# Substitutions in a minibinder against a bacterial DUF4878 protein

The starting design is an 88-residue minibinder that rests a helix, a loop and a strand against its target, a bacterial DUF4878 domain-containing protein.

Target sequence: MRNPHSLCTLALTLLLLGLTACQRDAHSARGIAERFLDAHYVDINLPAAKAYCTGLALSRVEAEIRLTTGQQIDESTRKPQVHYRLLEENKRGEHSASFIYEATISVEGAEQFTKKVLLTLRQGAEGWRVANYSEFE

Starting binder: DEEDEEDVEGDILKTMTMPLKGGKRLVVSVVNPKAEKYKGKLEVRFRIYDPKGNVRRKRIIVPAKPSDITDSAVTLFFLLKLNKIANQ

Backbone model:
Amino acid sequence: MRNPHSLCTLALTLLLLGLTACQRDAHSARGIAERFLDAHYVDINLPAAKAYCTGLALSRVEAEIRLTTGQQIDESTRKPQVHYRLLEENKRGEHSASFIYEATISVEGAEQFTKKVLLTLRQGAEGWRVANYSEFE
Amino acid sequence: DEEDEEDVEGDILKTMTMPLKGGKRLVVSVVNPKAEKYKGKLEVRFRIYDPKGNVRRKRIIVPAKPSDITDSAVTLFFLLKLNKIANQ
């Protein structure tokens, strides 16, 4: 608790305010699920997606990183436009939740298509994490 | 990058087909090759069909085991390859 009077550290104050806002959304199971979807599907930023994962999901993202070495997305790469919406939410217990999303994917040069994504989440000592994800239909 | 090589013999693990604009189709297939020289590797086949029935064949060889290949991995290959086509 050093520097309680550090009015000159506006960047620290903004960080603390940002952490509070993120905690309101990001602490929830749904908040973490959607941060994963953003990283994995919207941004195709697999290292960022990995940070939200545990268990089997972590192994799957690590495999995807290996599979796509040499196909790295950079600033010149056209990213898909992905819109997702929640279809179903189930609490499976105090520390477990699942969600089904529908992702609508548009890429220039292709027809629009959809995928359903099942996410299972578990809450551990460091908060909610995606324990598994799978596509169906 | 050896995108025009002949198909290798093996078991097809997963296939995904998506329509492209201009009446084209992209088919992505992941194959577990039988030949010993591909041990520990998989073939990802990309096939682009035009409305006239012509096909352009591409493939890559990746270090992976069959259990690494999920539907999301195939979707990812589709998205990455489609971005290359769109940027032509």
């Amino acid at each position: 608790m050093r520097n309680p009077h550090s009015l000159c550290t506006l960047a620290l104050t903004l960080l603390l305010l940002g952490l509070t806002a993120c905690q309101r959304d990001a602490h929830s199971a749904r908040g973490i699920a959607e941060r994963f979807l953003d990283a994995h599907y919207v941004d195709i930023n697999l290292p960022a997606a990995k940070a939200y994962c545990t268990g089997l999901a972590l192994s799957r993202v690590e495999a995807e990183i290996r599979l796509t070495t040499g196909q790295q997305i950079d600033e010149s790469t056209r990213k898909p436009q992905v819109h997702y919406r929640l279809l179903e939410e189930n609490k499976r217990g105090e520390h477990s939740a699942s969600f089904i999303y529908e992702a609508t994917i548009s890429v220039e040069g292709a027809e629009q298509f959809t995928k359903k994504v099942l996410l299972t989440l578990r809450q551990g000592a460091e908060g909610w994490r995606v324990a598994n994800y799978s596509e169906f239909e | 990058d050896e995108e025009d090589e002949e198909d290798v013999e093996g078991d097809i693990l997963k296939t995904m087909t998506m329509p492209l604009k201009g009446g084209k189709r992209l088919v992505v297939s992941v194959v577990n090759p039988k030949a010993e020289k591909y041990k520990g590797k998989l073939e990802v086949r990309f096939r682009i069909y035009d409305p006239k029935g012509n096909v352009r064949r591409k493939r890559i060889i990746v270090p992976a085991k069959p259990s690494d290949i999920t539907d999301s991995a195939v979707t990812l290959f589709f998205l990455l390859k489609l971005n290359k086509i769109a940027n032509q």

The binder's helix lays Leu76, Leu79 and Leu80 across target Ile44, Glu64, Thr68 and Ile73. In the loop before it, binder Asp68 forms a salt bridge with target Arg66, while the first strand makes backbone hydrogen bonds to target Gly109 and Glu111.

All structures and outcomes here are computed, and none has been confirmed by experiment. Each mutant is compared with its parent, the best design so far. Residues belong to the binder unless marked as the target's.

## Lys14Glu + Ala86Lys

Which is predicted to bind more strongly, this mutant or the starting design?

Neither: they look equivalent, so the parent stays. Position 14, on the first strand, has no steady target contact either way. On the helix, Lys86 turns alanine's faint contact with target Glu108 into a salt bridge but also approaches target Arg78, so attraction and repulsion may cancel.

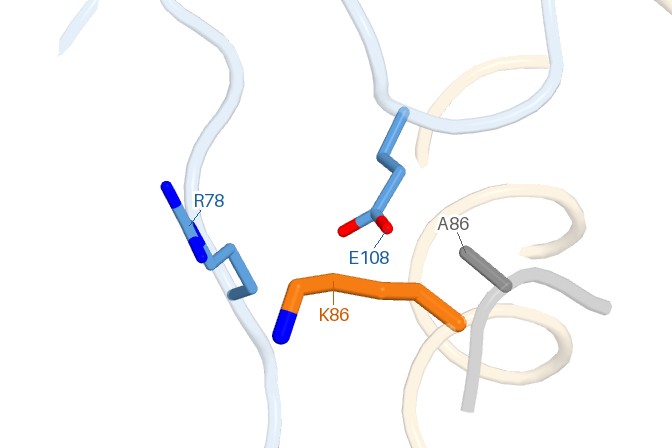
Ala86Lys is shown with the old side chain in gray, the new one in orange, and target Arg78 and Glu108 in blue. Each close-up shows one of several predicted models, with close polar atoms joined by dashes; the text goes by what most predictions agree on, which may be fewer bonds.

## Leu20Ser + Lys21Phe

Does this pair deserve priority when choosing binders to make?

Not particularly, since predicted binding is unchanged. The first strand's backbone bonds to target Glu111 and Gly109 shift from positions 19 and 21 to Ser20 and Gly22. The strand seems to find an equivalent pairing, and the parent is retained.

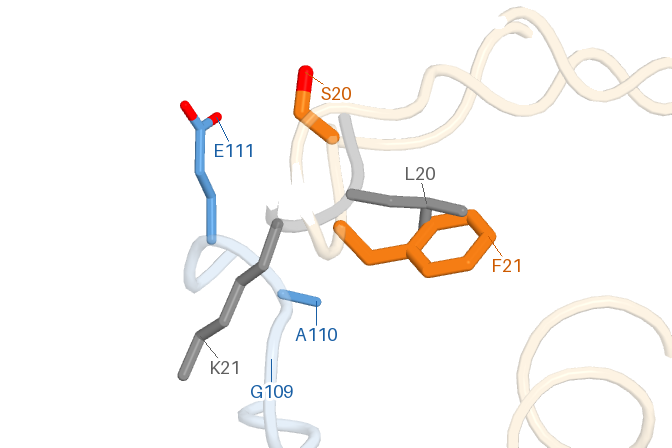
Leu20Ser + Lys21Phe appears beside target Gly109, Ala110 and Glu111.

## Lys81Asn

Is Lys81Asn harmful or helpful to the complex?

It is predicted to help, and it joins the parent. Lys81 has no steady partner, whereas asparagine at this helix position hydrogen bonds to target Gln71. The shorter amide plausibly suits that neighbor better, though contacts also shift at Ala64 and Asn83.

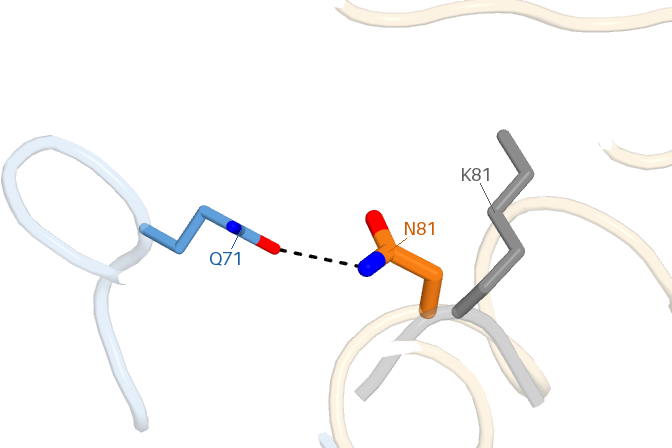
Lys81Asn is drawn with target Gln71.

## Asp71Ile

How does Asp71Ile rank against the parent?

The parent is predicted to bind far more strongly and stays. Asp71, at the start of the helix, only grazes target Glu135, while isoleucine rests against it. The contacts hardly explain so large a loss, but a branched hydrocarbon may be a poor fit for a helix's first turn in polar surroundings.

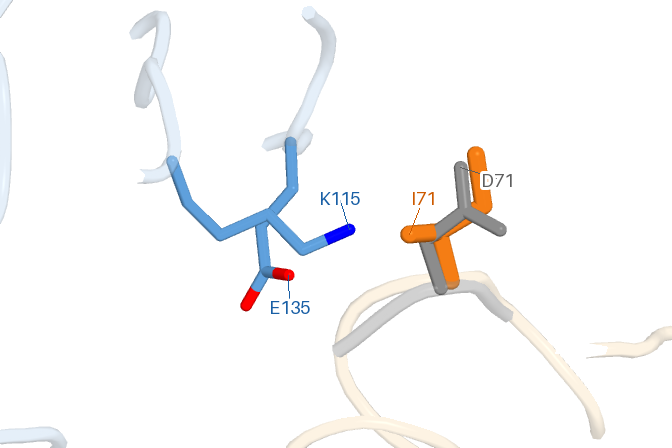
Asp71Ile is shown near target Lys115 and Glu135.

## Ile60Lys

Is Ile60Lys worth prioritizing?

Expected binding is about the same, so it is set aside. On the fourth strand, lysine replaces a marginal contact with target Gln71 by a hydrogen bond. Meanwhile Asn83 loses hold of target Ser76, which may offset any gain.

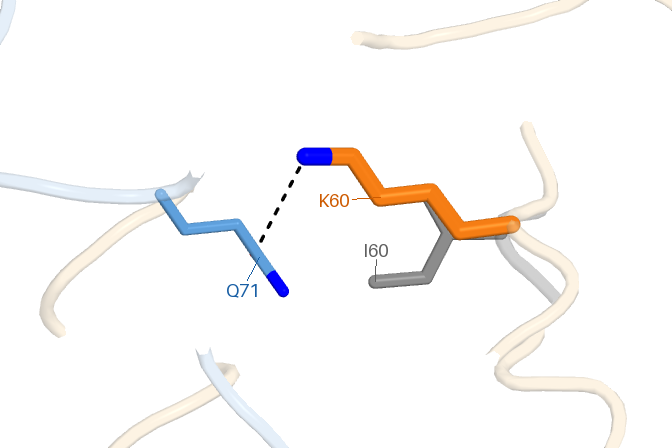
Ile60Lys appears with target Gln71.

## Phe78Leu + Asn87Glu

Do these helix substitutions help or harm the complex?

They are roughly neutral in the prediction and are not kept. Leucine preserves phenylalanine's contact with target Phe113. Glu87 forms a salt bridge with target Arg78, which asparagine only brushes, yet the added charge pair brings this mutant no net advantage.

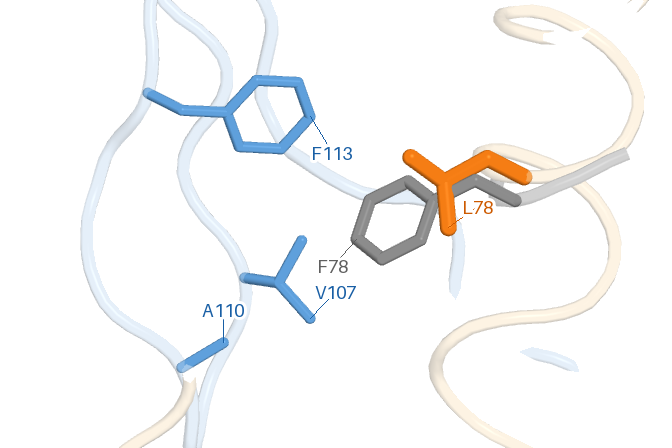
Phe78Leu is shown with target Val107, Ala110 and Phe113.

## Ala64Gly

Which should bind more strongly in the model, Ala64Gly or its parent?

The mutant is predicted to be far stronger and becomes the parent. Alanine in this loop leans on target Leu67, while glycine scarcely reaches it, so the contacts do not explain the gain. Glycine allows backbone angles that alanine disfavors and may let the loop settle with less strain.

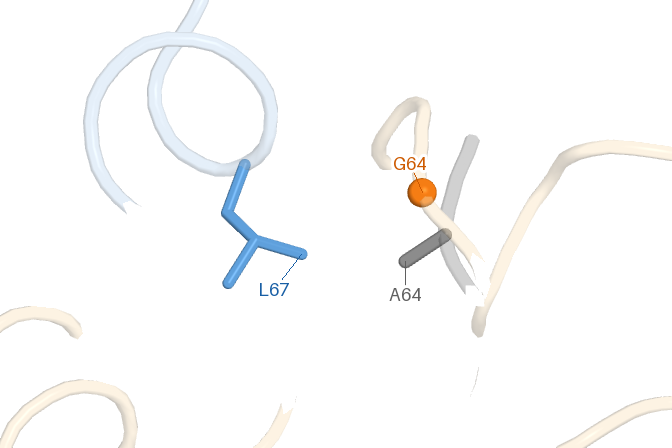
Ala64Gly is drawn beside target Leu67.

## Leu79Gln

Should Leu79Gln move up the list of binders to make?

There is no particular reason, as computed binding holds level, and leucine stays. Leu79 lies against target Ile44 and Pro80. Glutamine meets target Ile44 and Ile105 and hydrogen bonds to the backbone of target Tyr41, which may pay for placing an amide among nonpolar groups.

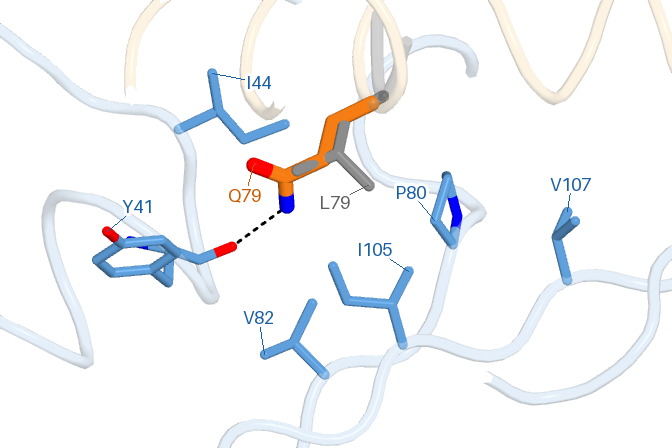
Leu79Gln is shown among target Tyr41, Ile44, Pro80 and Ile105.

## Met16Ile + Leu82Asp

Is this pair helpful or harmful?

It is predicted to be harmful and is dropped. On the first strand, Ile16 largely gives up methionine's contact with target Lys115, and Pro19 loses its backbone bond to target Glu111. On the helix, Asp82 puts a charge where leucine meets nonpolar target Val107. Either substitution could be responsible.

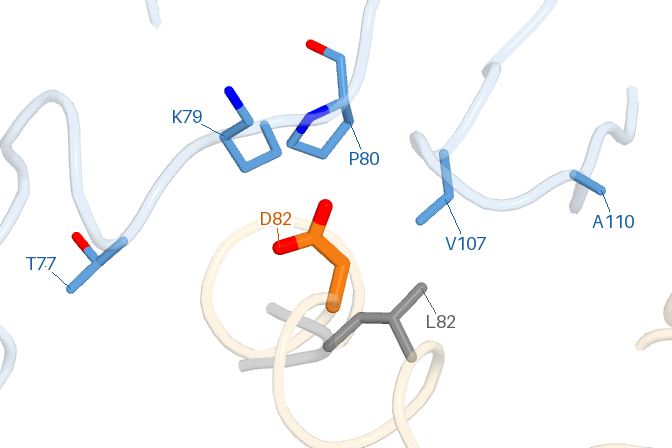
Leu82Asp appears with target Lys79, Pro80, Val107 and Ala110.

## Phe78Tyr

Does the model favor Phe78Tyr or the parent?

Their predicted binding is equivalent, and phenylalanine remains. Tyrosine loses contact with target Val107 but still meets target Phe113. Leucine keeps that partner too, suggesting that several bulky side chains can serve here.

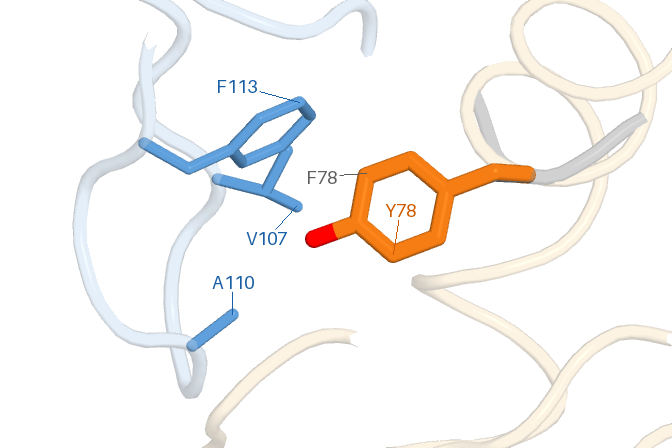
Phe78Tyr is drawn with target Val107, Ala110 and Phe113.

## Pro19Val

Is there a case for making Pro19Val first?

Not on predicted binding, which is unchanged, so the parent stands. Both residues touch target Glu111 and form a backbone hydrogen bond with it. A main-chain bond probably depends little on which of these side chains is present.

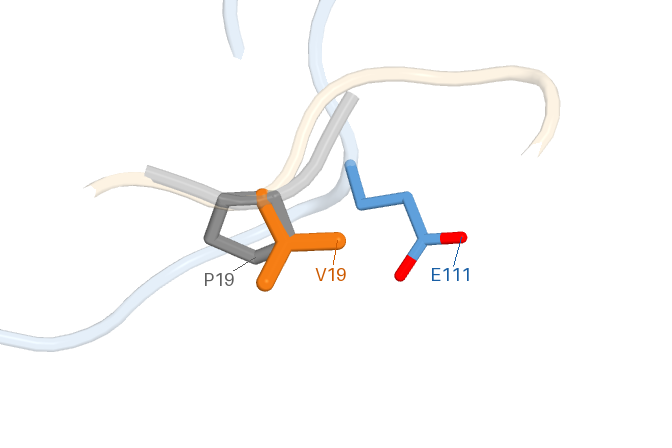
Pro19Val is shown beside target Glu111.

## Asp68Ile

Does Asp68Ile harm or help the complex?

The modelled effect is very harmful, and aspartate stays. Isoleucine preserves the loop's contacts with target Ala63 and Leu67 but cannot form the salt bridge to target Arg66. Losing that pair is the likely cause, although the first strand also sheds contacts with target Ala110 and Glu111.

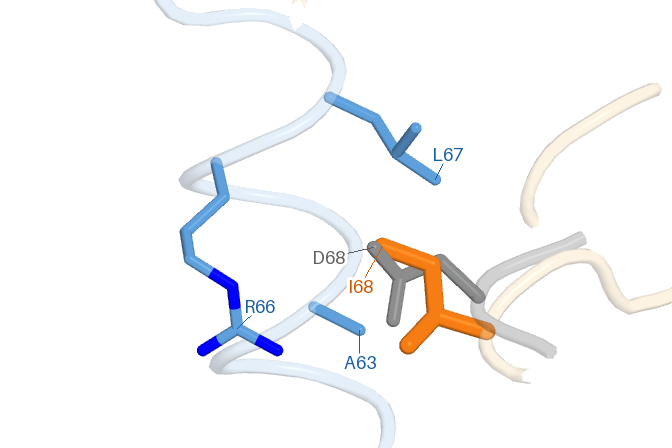
Asp68Ile appears with target Ala63, Arg66 and Leu67.

## Leu76Glu + Phe78Pro

Where does this mutant rank beside its parent?

It falls far below in predicted binding and is discarded. Glu76 loses leucine's contact with target Leu46 and brings a negative charge close to target Glu64. Pro78 gives up contact with target Val107 and Phe113 and may distort the helix. These possible costs cannot be separated here.

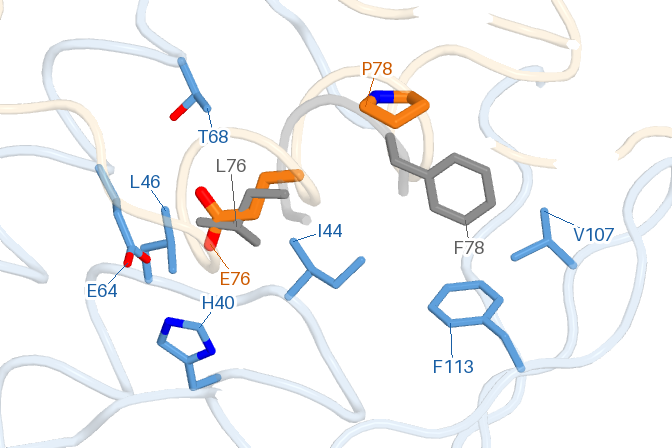
Leu76Glu + Phe78Pro is shown with target Leu46, Glu64, Val107 and Phe113.

## Asp71Asn + Asn83Thr

Should these helix substitutions take priority?

Nothing argues for it: expected binding is similar, and the parent remains. Asn71 turns a faint contact with target Glu135 into a hydrogen bond to its backbone, while Thr83 draws away from target Arg78. The effects may be small or may cancel, but position 71 does not appear to require a charge.

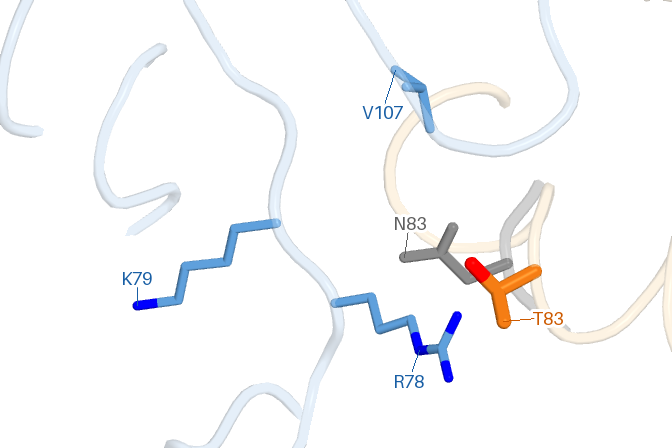
Asn83Thr is drawn near target Arg78, Lys79 and Val107.

## Ile69Val + Asp71Glu

Is the complex better or worse off with this pair?

Neither, by prediction, so it is not carried forward. The shorter Val69 loses isoleucine's contact with target Leu67, and Glu71 only skims target Glu135, as aspartate does. Set beside the isoleucine and asparagine mutants, this suggests that position 71 prefers a polar side chain.

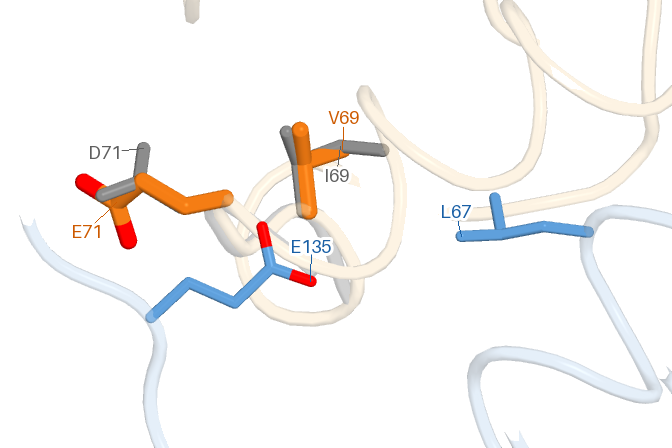
Ile69Val + Asp71Glu appears with target Leu67 and Glu135.

## Leu82Ala + Ala86Ile

Which has the stronger predicted binding, this mutant or the parent?

The mutant does, and it becomes the new parent. Ala82 retains little of leucine's contact with target Val107, while Ile86, a helical turn along, reaches target Gly109 from a previously idle position. Moving the bulk may seat the helix better, as Ser72, Thr75 and Leu76 also gain contacts. Neither substitution can be credited alone.

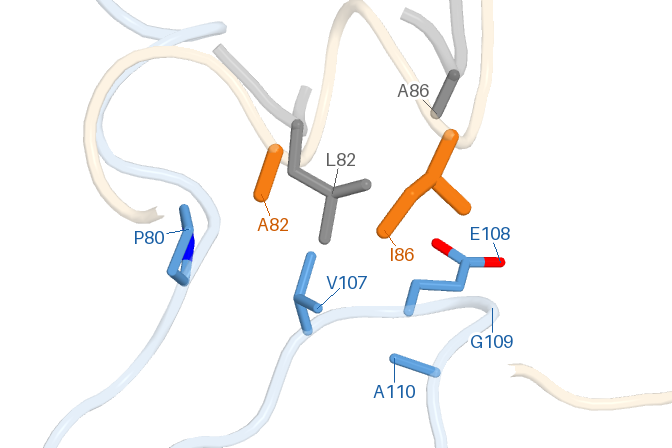
Leu82Ala + Ala86Ile is shown with target Pro80, Val107, Glu108 and Gly109.

## Ser72Val

Does Ser72Val merit priority?

Not especially, because computed binding is about the same, and serine stays. Valine loses the hydrogen bond to target Glu64, keeps contact with target Tyr133 and Glu135, and adds target Ser134. Broader packing early in the helix may compensate for the missing bond.

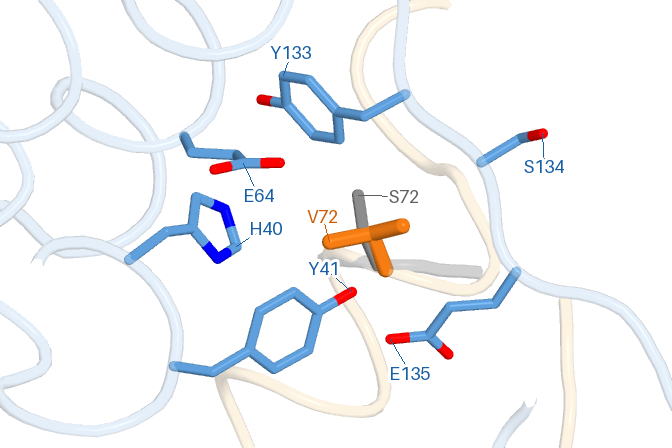
Ser72Val is drawn with target Glu64, Tyr133, Ser134 and Glu135.

## Leu76Pro

Is Leu76Pro helpful or harmful to the complex?

It is predicted to be very harmful and is rejected. Proline still meets target Leu46 and Glu64, and trades target Thr68 for target His40. That exchange alone explains little. Proline lacks the backbone hydrogen a helix uses for bonding, so it probably disturbs the main binding element.

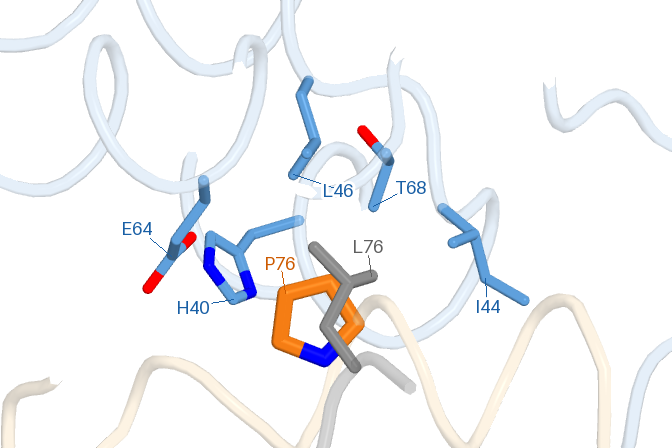
Leu76Pro appears among target His40, Leu46, Glu64 and Thr68.

## What this target wants from a binder

The best design carries Ala64Gly + Lys81Asn + Leu82Ala + Ala86Ile. It is predicted to bind far better than the start, with a confidently modelled interface.

Final binder: DEEDEEDVEGDILKTMTMPLKGGKRLVVSVVNPKAEKYKGKLEVRFRIYDPKGNVRRKRIIVPGKPSDITDSAVTLFFLLNANKIINQ

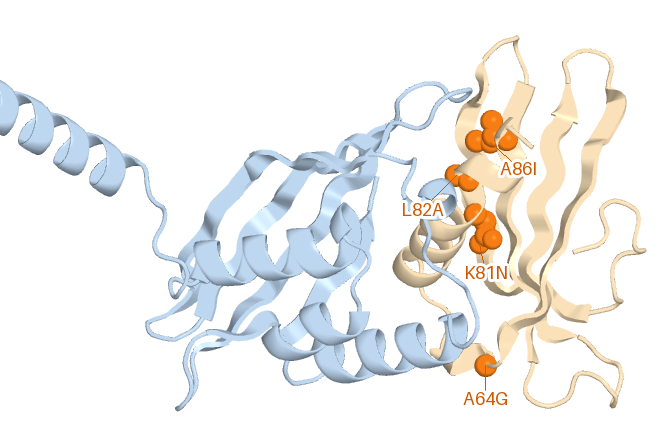
The whole final complex shows the target in pale blue, the binder in pale orange, and side chains that differ from the start as orange spheres.

The predictions favor an unbroken helix with a nonpolar face: Leu76 against target Leu46 and Thr68, Leu79 and Leu80 against target Ile44, and a bulky residue at 78 against target Phe113. Around that face, they favor Asn81 for its bond to target Gln71, and a small residue at 82 together with isoleucine at 86.

In the loop, they favor glycine at 64 and aspartate at 68, opposite target Arg66. The first strand pairs with target Gly109 and Glu111 through its backbone and tolerates the side chains tried at 19 to 21. Valine at 72 and glutamine at 79 are also accepted.

The predictions argue against isoleucine in place of the polar residues at 68 and 71, and against proline within the binding helix. Acidic residues at 76 and 82 are suspect too, though each appears only alongside another substitution. An extra hydrogen bond or salt bridge at the edge of the interface does not reliably improve predicted binding.